# Design review: a nanobody against a UspA family protein

The target was a nucleotide-binding universal stress protein of the UspA family, from Actinomycetes. Its site combined a helical face, bearing both greasy and charged side chains, with a neighbouring strand and the C-terminal tail.

Target sequence: MATRVVVATDGSLESLEAARALPGLLDAAHVEEVLVVAVLSPTAAVPFRDEIGSAGRPSPGPDPTSPSYRQEAESAVAVVAAALEGWAARVRTQVRSGSAAAEIVEAAEEFRGDLIVLASGSKGLTKTVLLGSTALRVQHSAPCSVLVWRPTRT

Starting nanobody: QVQLAETGGGLVQPGGARTLSCAASESSVRDLLMGWYRQAPGKPRELVAEIFTSGVLRYGDSLKGRFTISRDNAANTVNLQMNNLAPEDTALYYCNAFEAGSGGVSQYWGQGTQVTVSS

Predicted complex (target, then binder):
Amino acid sequence: MATRVVVATDGSLESLEAARALPGLLDAAHVEEVLVVAVLSPTAAVPFRDEIGSAGRPSPGPDPTSPSYRQEAESAVAVVAAALEGWAARVRTQVRSGSAAAEIVEAAEEFRGDLIVLASGSKGLTKTVLLGSTALRVQHSAPCSVLVWRPTRT
Amino acid sequence: QVQLAETGGGLVQPGGARTLSCAASESSVRDLLMGWYRQAPGKPRELVAEIFTSGVLRYGDSLKGRFTISRDNAANTVNLQMNNLAPEDTALYYCNAFEAGSGGVSQYWGQGTQVTVSS
């Protein structure tokens, strides 16, 4: 039985770490293909998070859908996809635009995904692990199983 | 720019032990995704161990139980304790780090330190 896996990234180290943890959680022989997805939010005032995947690109412009934000999202999916190369037989990337949870669910439906992998953030000194609103919304609407990667401690 | 400096390599007898240390500069090791890789002659570079920002550890498949990675925040190092070394562990060992910044995530490599296990 071959599994089709969607890995969502918001450009954070946590999302990269979630992807790098997959070889310890899943058997590569059972993974048919991985789709790495990032979502640009054109209505958000907050820029795309650029914690990963920005090999020397200029700072973001004011428009969330600007080429700079798209370039950062493209870099983020590329970095996550590279972490999965050699483990998964096929890895693809996709940058989507819209509401994060809705677009992740739609991507999983279009991809015929069996599993969606999301990262849960962690807070530094407070050690608070927060389920982002995106993770909660995806779990509510997902057409398949959802794995939320969490830091091991609070 | 994060810079990584490996120390602790050298010649060791079979069954011996060795600790490699990777000192980071310009950033705290607790804010980095760091790890050790190795490359033996004629082989691809492979993961030995890594430590996530959260403290989660991941080890290469063939290395269970013999190698331990740890972070020393006071010394600002990530260390690799290697036990029961065999000639098959002979390789150039590299430190690796990922750092999140305003321009995104950057990857850094050290120059490598040679570990040679004599027969």

Numbering ran sequentially along each chain, without an antibody scheme. At the start, the nanobody's CDR2 lay against target Glu17, Arg20, Trp149 and the tail, while CDR3 covered target Leu13 and Leu16. Binder Tyr37 hydrogen-bonded to target Arg20, and binder Glu50 formed a salt bridge with it.

Nothing was measured in a lab: every structure and effect came from a computed prediction of the interface.

## Mutant 1

Two CDR1 edits were made, Asp31 to Asn and Leu33 to Glu. Asp31 had only grazed target Leu13, while Leu33 had rested against target Leu16 and Glu17.

Predicted binding was weaker, and the starting design remained the current lead. The mutant could not be placed reliably. A carboxylate beside target Glu17 may have been repelled, though the edits were not separated.

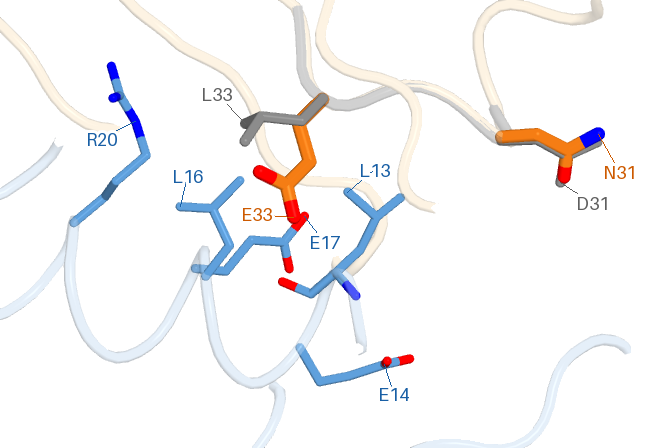
Leu33 to Glu and Asp31 to Asn, overlaid on the earlier pose, with old side chains gray, new ones orange and target Leu13, Leu16, Glu17 and Arg20 blue. Here and below, any dashes link polar atoms that lie close in one sampled model; the text follows the consensus of the predictions, so the two can differ.

## Mutant 2

In CDR3, Ala100 to Asp was paired with Gly101 to Thr. Ala100 had leaned on target Leu13, and Gly101 had made no lasting contact.

The result was a large predicted gain, and this mutant became the current lead. Asp100 lay against target Ser12 and Leu13 and hydrogen-bonded to the Leu13 backbone, while Thr101 found no regular partner. Binder Leu33 and Thr53 also reached target Leu13, with Leu33 leaving target Leu16. Aspartate suits the exposed backbone amides at the start of a helix, which may have helped here, although a change in loop shape from either edit was also plausible.

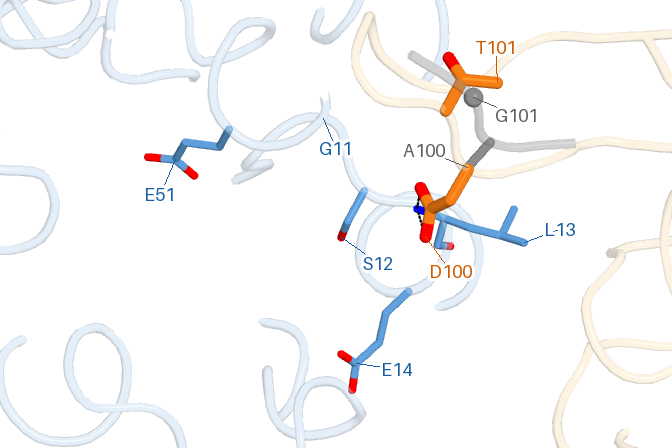
Ala100 to Asp and Gly101 to Thr, with target Gly11, Ser12, Leu13 and Glu14.

## Mutant 3

This mutant combined Thr53 to Leu and Gly55 to Asn in CDR2 with Phe98 to Val in CDR3. Thr53 had touched target Leu13 and held target Glu17 through side-chain and backbone hydrogen bonds. The Gly55 backbone had bonded to target Thr154, and Phe98 had covered target Leu16.

It came out far behind in the prediction, with no dependable binding arrangement, and was dropped. Leucine lacked the hydroxyl that had paired with target Glu17, and valine may have been too short to reach target Leu16.

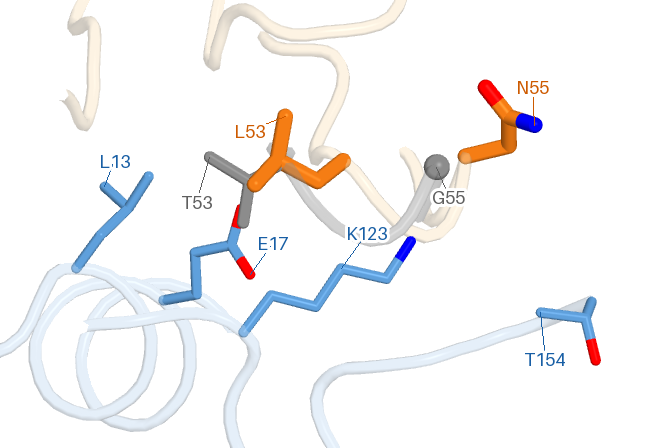
Thr53 to Leu and Gly55 to Asn, with target Leu13, Glu17, Lys123 and Thr154.

## Mutant 4

The binder edits were Ser54 to Gly, Arg58 to Lys and Phe98 to Leu. In CDR2, Ser54 had met target Pro151 and bonded through its backbone to target Thr154, while Arg58 had sat near the similarly charged target Arg20. Phe98 had contacted target Leu16.

A large predicted loss followed, leaving the current lead in place. No clear complex emerged. Lysine kept the positive charge, so the loss may instead have reflected a looser CDR2, the missing guanidinium group or the missing ring.

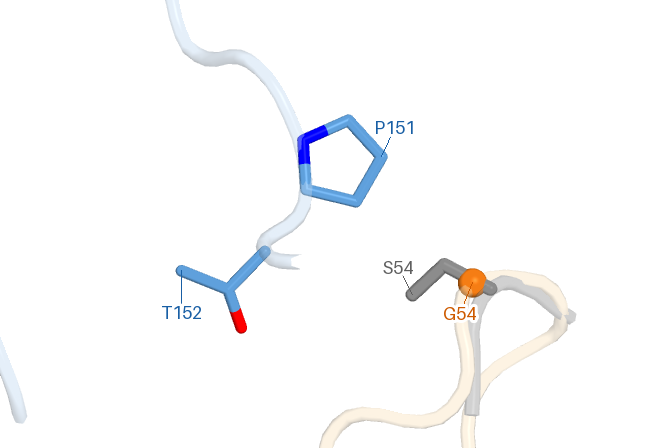
Ser54 to Gly, overlaid on the earlier pose beside target Pro151 and Thr152.

## Mutant 5

Phe52 to Ile in CDR2 accompanied Phe98 to Leu and Gly104 to Arg in CDR3. Phe52 had nestled among target Glu17, Arg20, Ala21 and Trp149. Phe98 had lain on target Leu16, and Gly104 had brushed target Gly11.

Predicted binding was much weaker, the placement was uncertain, and the edits were discarded. A branched aliphatic side chain may have fitted poorly in the partly polar hollow around binder position 52, but either CDR3 edit could also have contributed.

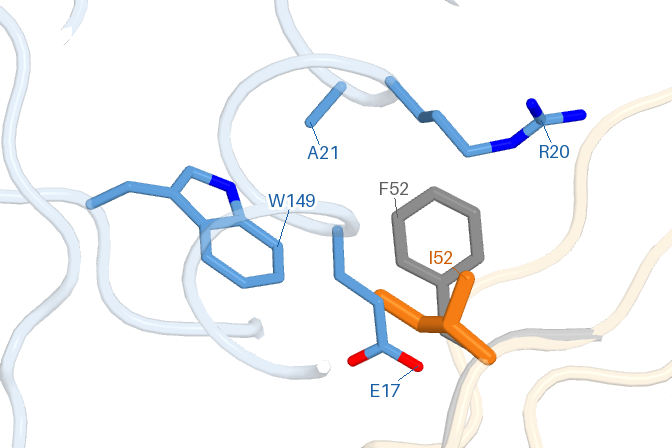
Phe52 to Ile, overlaid on the earlier pose among target Glu17, Arg20, Ala21 and Trp149.

## Mutant 6

Here the binder received Glu50 to Trp, Thr53 to Lys and Gly103 to Arg. Glu50 had formed the salt bridge with target Arg20, Thr53 had bonded to target Glu17, and Gly103 in CDR3 had skimmed target Glu72.

The combination was expected to reduce affinity sharply and was not kept. It gave no trustworthy contacts to inspect. Removing an acid and adding two bases probably made the surface less hospitable to target Arg20, and tryptophan may have crowded it.

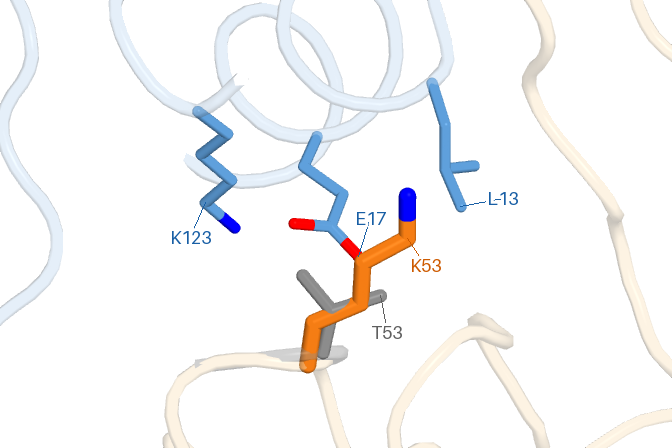
Thr53 to Lys, overlaid on the earlier pose near target Leu13, Glu17 and Lys123.

## Mutant 7

Binder Ser54 to Ala was tested with Asp100 to Thr. Ser54 had engaged target Pro151 and Thr154, while Asp100 had touched target Ser12 and bonded to the backbone of target Leu13.

This pair fell far behind the current lead in the prediction and was set aside. Its position on the target was unresolved. Threonine's branching may have constrained CDR3, or the serine hydroxyl may have supported the CDR2 turn.

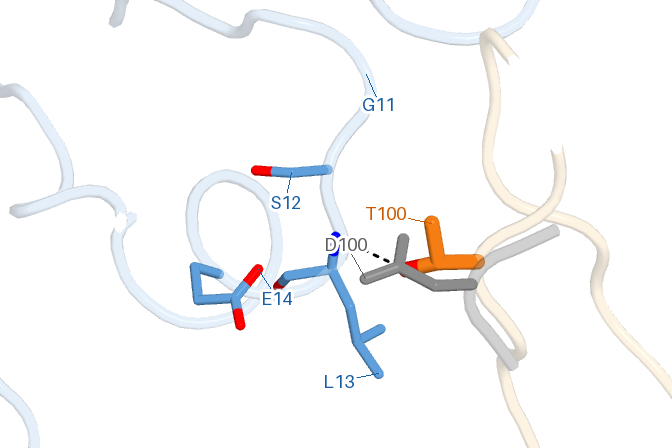
Asp100 to Thr, with target Gly11, Ser12, Leu13 and Glu14.

## Mutant 8

Each CDR took one edit: Leu32 to Val, Val56 to Tyr and Gly103 to Ser. Val56 had rested on target Pro151, whereas Leu32 and Gly103 had made only glancing contact with target Leu13 and Glu72, respectively.

Predicted binding was stronger, and all three edits entered the current lead. Tyr56 settled against target Ala21 and Trp149, and binder Phe98 gained contact with target Arg20. Val32 and Ser103 had no consistent partners. The tyrosine ring, spanning a nonpolar patch beyond valine's reach, offered the likeliest explanation, though it was not tested alone.

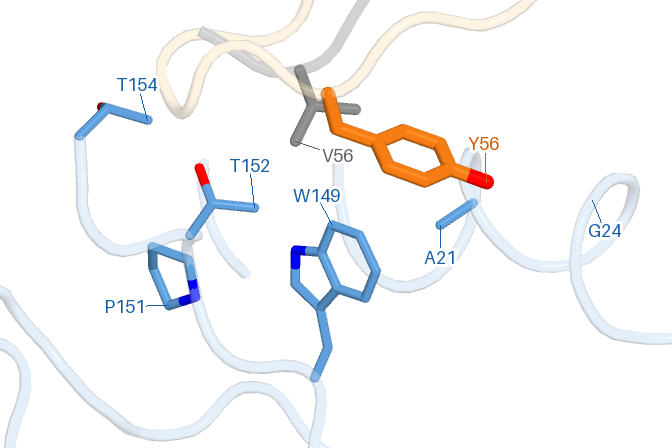
Val56 to Tyr, with target Ala21, Gly24, Trp149 and Pro151.

## Mutant 9

Binder Phe52 to Leu came with Ser102 to Thr. Phe52 had filled the space between target Glu17, Arg20, Ala21 and Trp149, while Ser102 in CDR3 had no persistent contact.

The predicted loss was large, and neither edit survived. No convincing placement was found. Suspicion fell mainly on position 52, where leucine, like isoleucine, offered neither a flat face nor a polar group to the target.

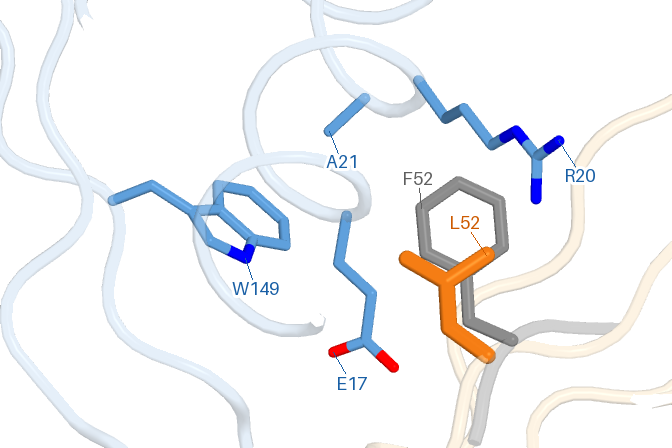
Phe52 to Leu, among target Glu17, Arg20, Ala21 and Trp149.

## Mutant 10

Three binder side chains were made smaller: Phe52 to Val, Thr53 to Ser and Phe98 to Ile. Phe52 had occupied the hollow beside target Trp149, Thr53 had engaged target Leu13 and Glu17, and Phe98 had spanned target Leu16 and Arg20.

Predicted binding was far weaker, so the current lead stood. The complex was poorly defined. Serine retained a hydroxyl, but the combined loss of two rings and a methyl group may have left the interface underfilled.

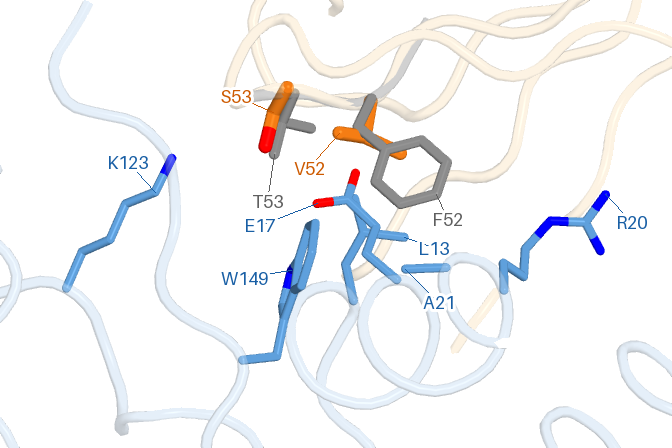
Phe52 to Val and Thr53 to Ser, overlaid on the earlier pose near target Leu13, Glu17, Arg20 and Trp149.

## Mutant 11

The nanobody took Asp31 to Tyr, Asp100 to Leu and Ser103 to Tyr. Asp31 had lightly touched target Leu13, Asp100 had bonded to that residue's backbone, and Ser103 had no regular partner.

In the prediction this mutant came out far behind, without a settled orientation, and it was rejected. Three bulkier side chains may have crowded the interface edge or reshaped the loops.

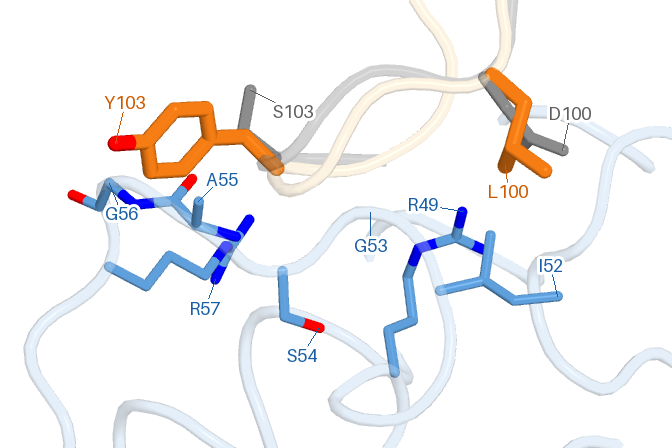
Asp100 to Leu and Ser103 to Tyr, overlaid on the earlier pose with target Arg49 and Ile52 through Arg57.

## Mutant 12

Binder Phe52 to Gln was combined with Asp100 to Gly and Ser102 to Pro. Phe52 had contacted target Glu17, Arg20, Ala21 and Trp149, Asp100 had bonded to the target Leu13 backbone, and Ser102 had no stable contact.

These edits were expected to enhance affinity, and the mutant became the current lead. Gln52 lay against target Glu17 and Trp149, hydrogen-bonding to the Glu17 backbone and to Trp149. Binder Ser54 added a backbone-to-backbone bond with target Thr154. Gly100 only brushed target Leu13, and Pro102 made no lasting contact.

Glutamine's flat amide plausibly satisfied polar groups that the aliphatic replacements could not. The Asp100 bond proved dispensable in this combination, perhaps because glycine and proline also reshaped CDR3.

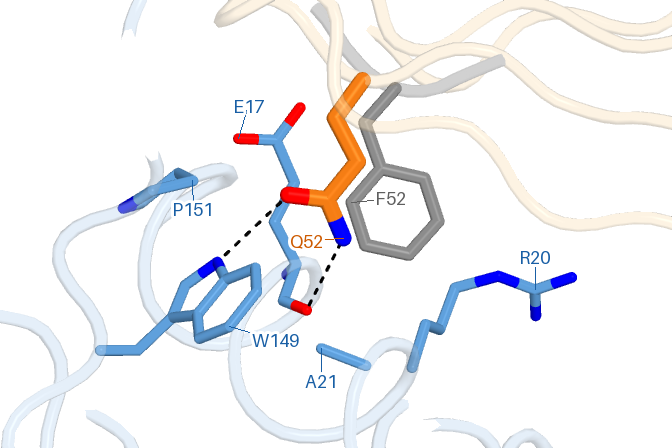
Phe52 to Gln, with target Glu17, Arg20, Ala21, Trp149 and Pro151.

## Mutant 13

All the edits lay in CDR3: Phe98 to Leu, Pro102 to Ile and Ser103 to Gly. Phe98 had pressed against target Leu16 and Arg20, Pro102 had no fixed partner, and Ser103 had grazed target Glu72.

A large predicted loss ruled the mutant out, and its contacts could not be assigned. Every mutant lacking Phe98 had fared badly, suggesting that the broad ring mattered, although other edits always accompanied its removal.

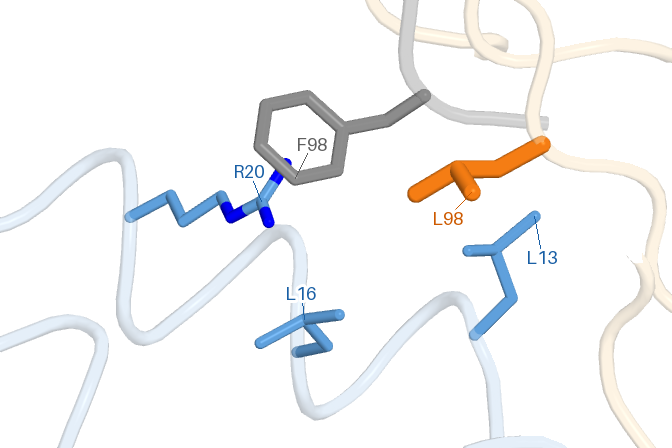
Phe98 to Leu, with target Leu13, Leu16 and Arg20.

## Mutant 14

Met34 to Val in CDR1 joined Ser106 to Val and Gln107 to Glu in CDR3. None of the old residues had consistently touched the target.

Predicted binding was essentially unchanged, and the current lead was retained. The new side chains also made no sustained contact, which probably explained the tolerance.

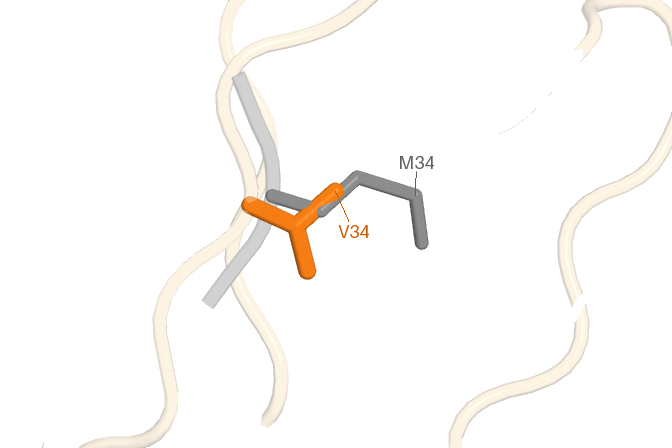
Met34 to Val, with no target residue near enough to draw.

## Mutant 15

Ser106 to Val and Gln107 to Glu were tried again, now with Leu57 to Ala in CDR2. Like the other two binder residues, Leu57 had no regular target contact.

The mutant came out far behind in the prediction, lacked a reliable placement and was dropped. Contacts did not explain this. Since the CDR3 pair had been tolerated in mutant 14, Leu57 to Ala was the main suspect.

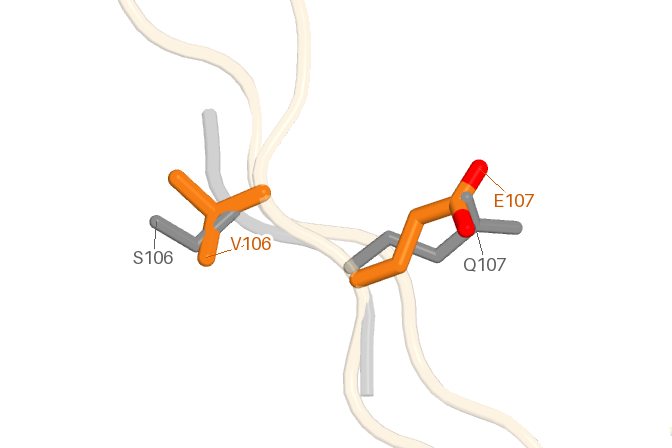
Gln107 to Glu and Ser106 to Val, overlaid on the earlier pose with no target residue within drawing range.

## Mutant 16

This mutant carried only binder Leu57 to Ala and Ser106 to Val, both at positions without lasting target contact.

Predicted binding was again much weaker, and the current lead held. The complex remained ill-defined, so Gln107 to Glu was not needed for the loss. Leu57 may have braced CDR2 against the nanobody's own framework, although its edit was never made alone.

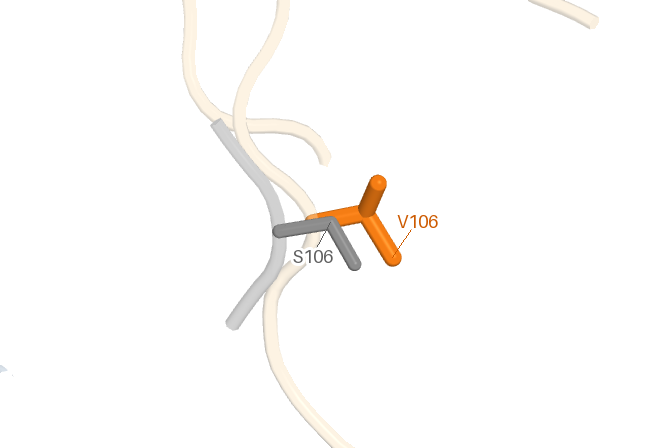
Ser106 to Val, overlaid on the earlier pose with no target residue close enough to show.

## What the predictions favoured

The best design was mutant 12, far ahead of the start in predicted binding. It carried Leu32 to Val, Phe52 to Gln, Val56 to Tyr, Ala100 to Gly, Gly101 to Thr, Ser102 to Pro and Gly103 to Ser, and its interface was modelled with confidence.

Final nanobody: QVQLAETGGGLVQPGGARTLSCAASESSVRDVLMGWYRQAPGKPRELVAEIQTSGYLRYGDSLKGRFTISRDNAANTVNLQMNNLAPEDTALYYCNAFEGTPSGVSQYWGQGTQVTVSS

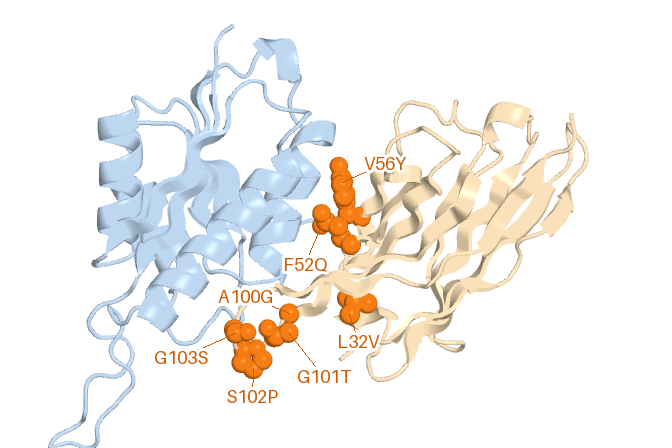
The whole final complex, with the target pale blue, the binder pale orange and side chains that differ from the start as orange spheres.

The predictions favoured a polar centre flanked by nonpolar contacts. Binder Tyr37 and Glu50 supplied a hydroxyl and an acid for target Arg20, while binder Arg58 bonded to its backbone. Binder Thr53 offered a small hydroxyl-bearing side chain to target Glu17, the Gln52 amide bridged target Glu17 and Trp149, and Ser54 held the target's tail through its backbone. On the flanks, binder Tyr56 laid a ring over target Ala21 and Trp149, and binder Phe98 did the same for target Leu16 and Arg20. Binder Val105 covered target Leu13 and Leu16.

Because edits always came in groups, the cautions were inferences. On the binder, the predictions disfavoured branched aliphatic residues at 52 and 98, an acid at 33, and threonine or leucine at 100, where aspartate and glycine were accepted. They also argued against replacing Glu50, Thr53 or Ser54, and against trimming Leu57, even though it made no lasting contact with the target.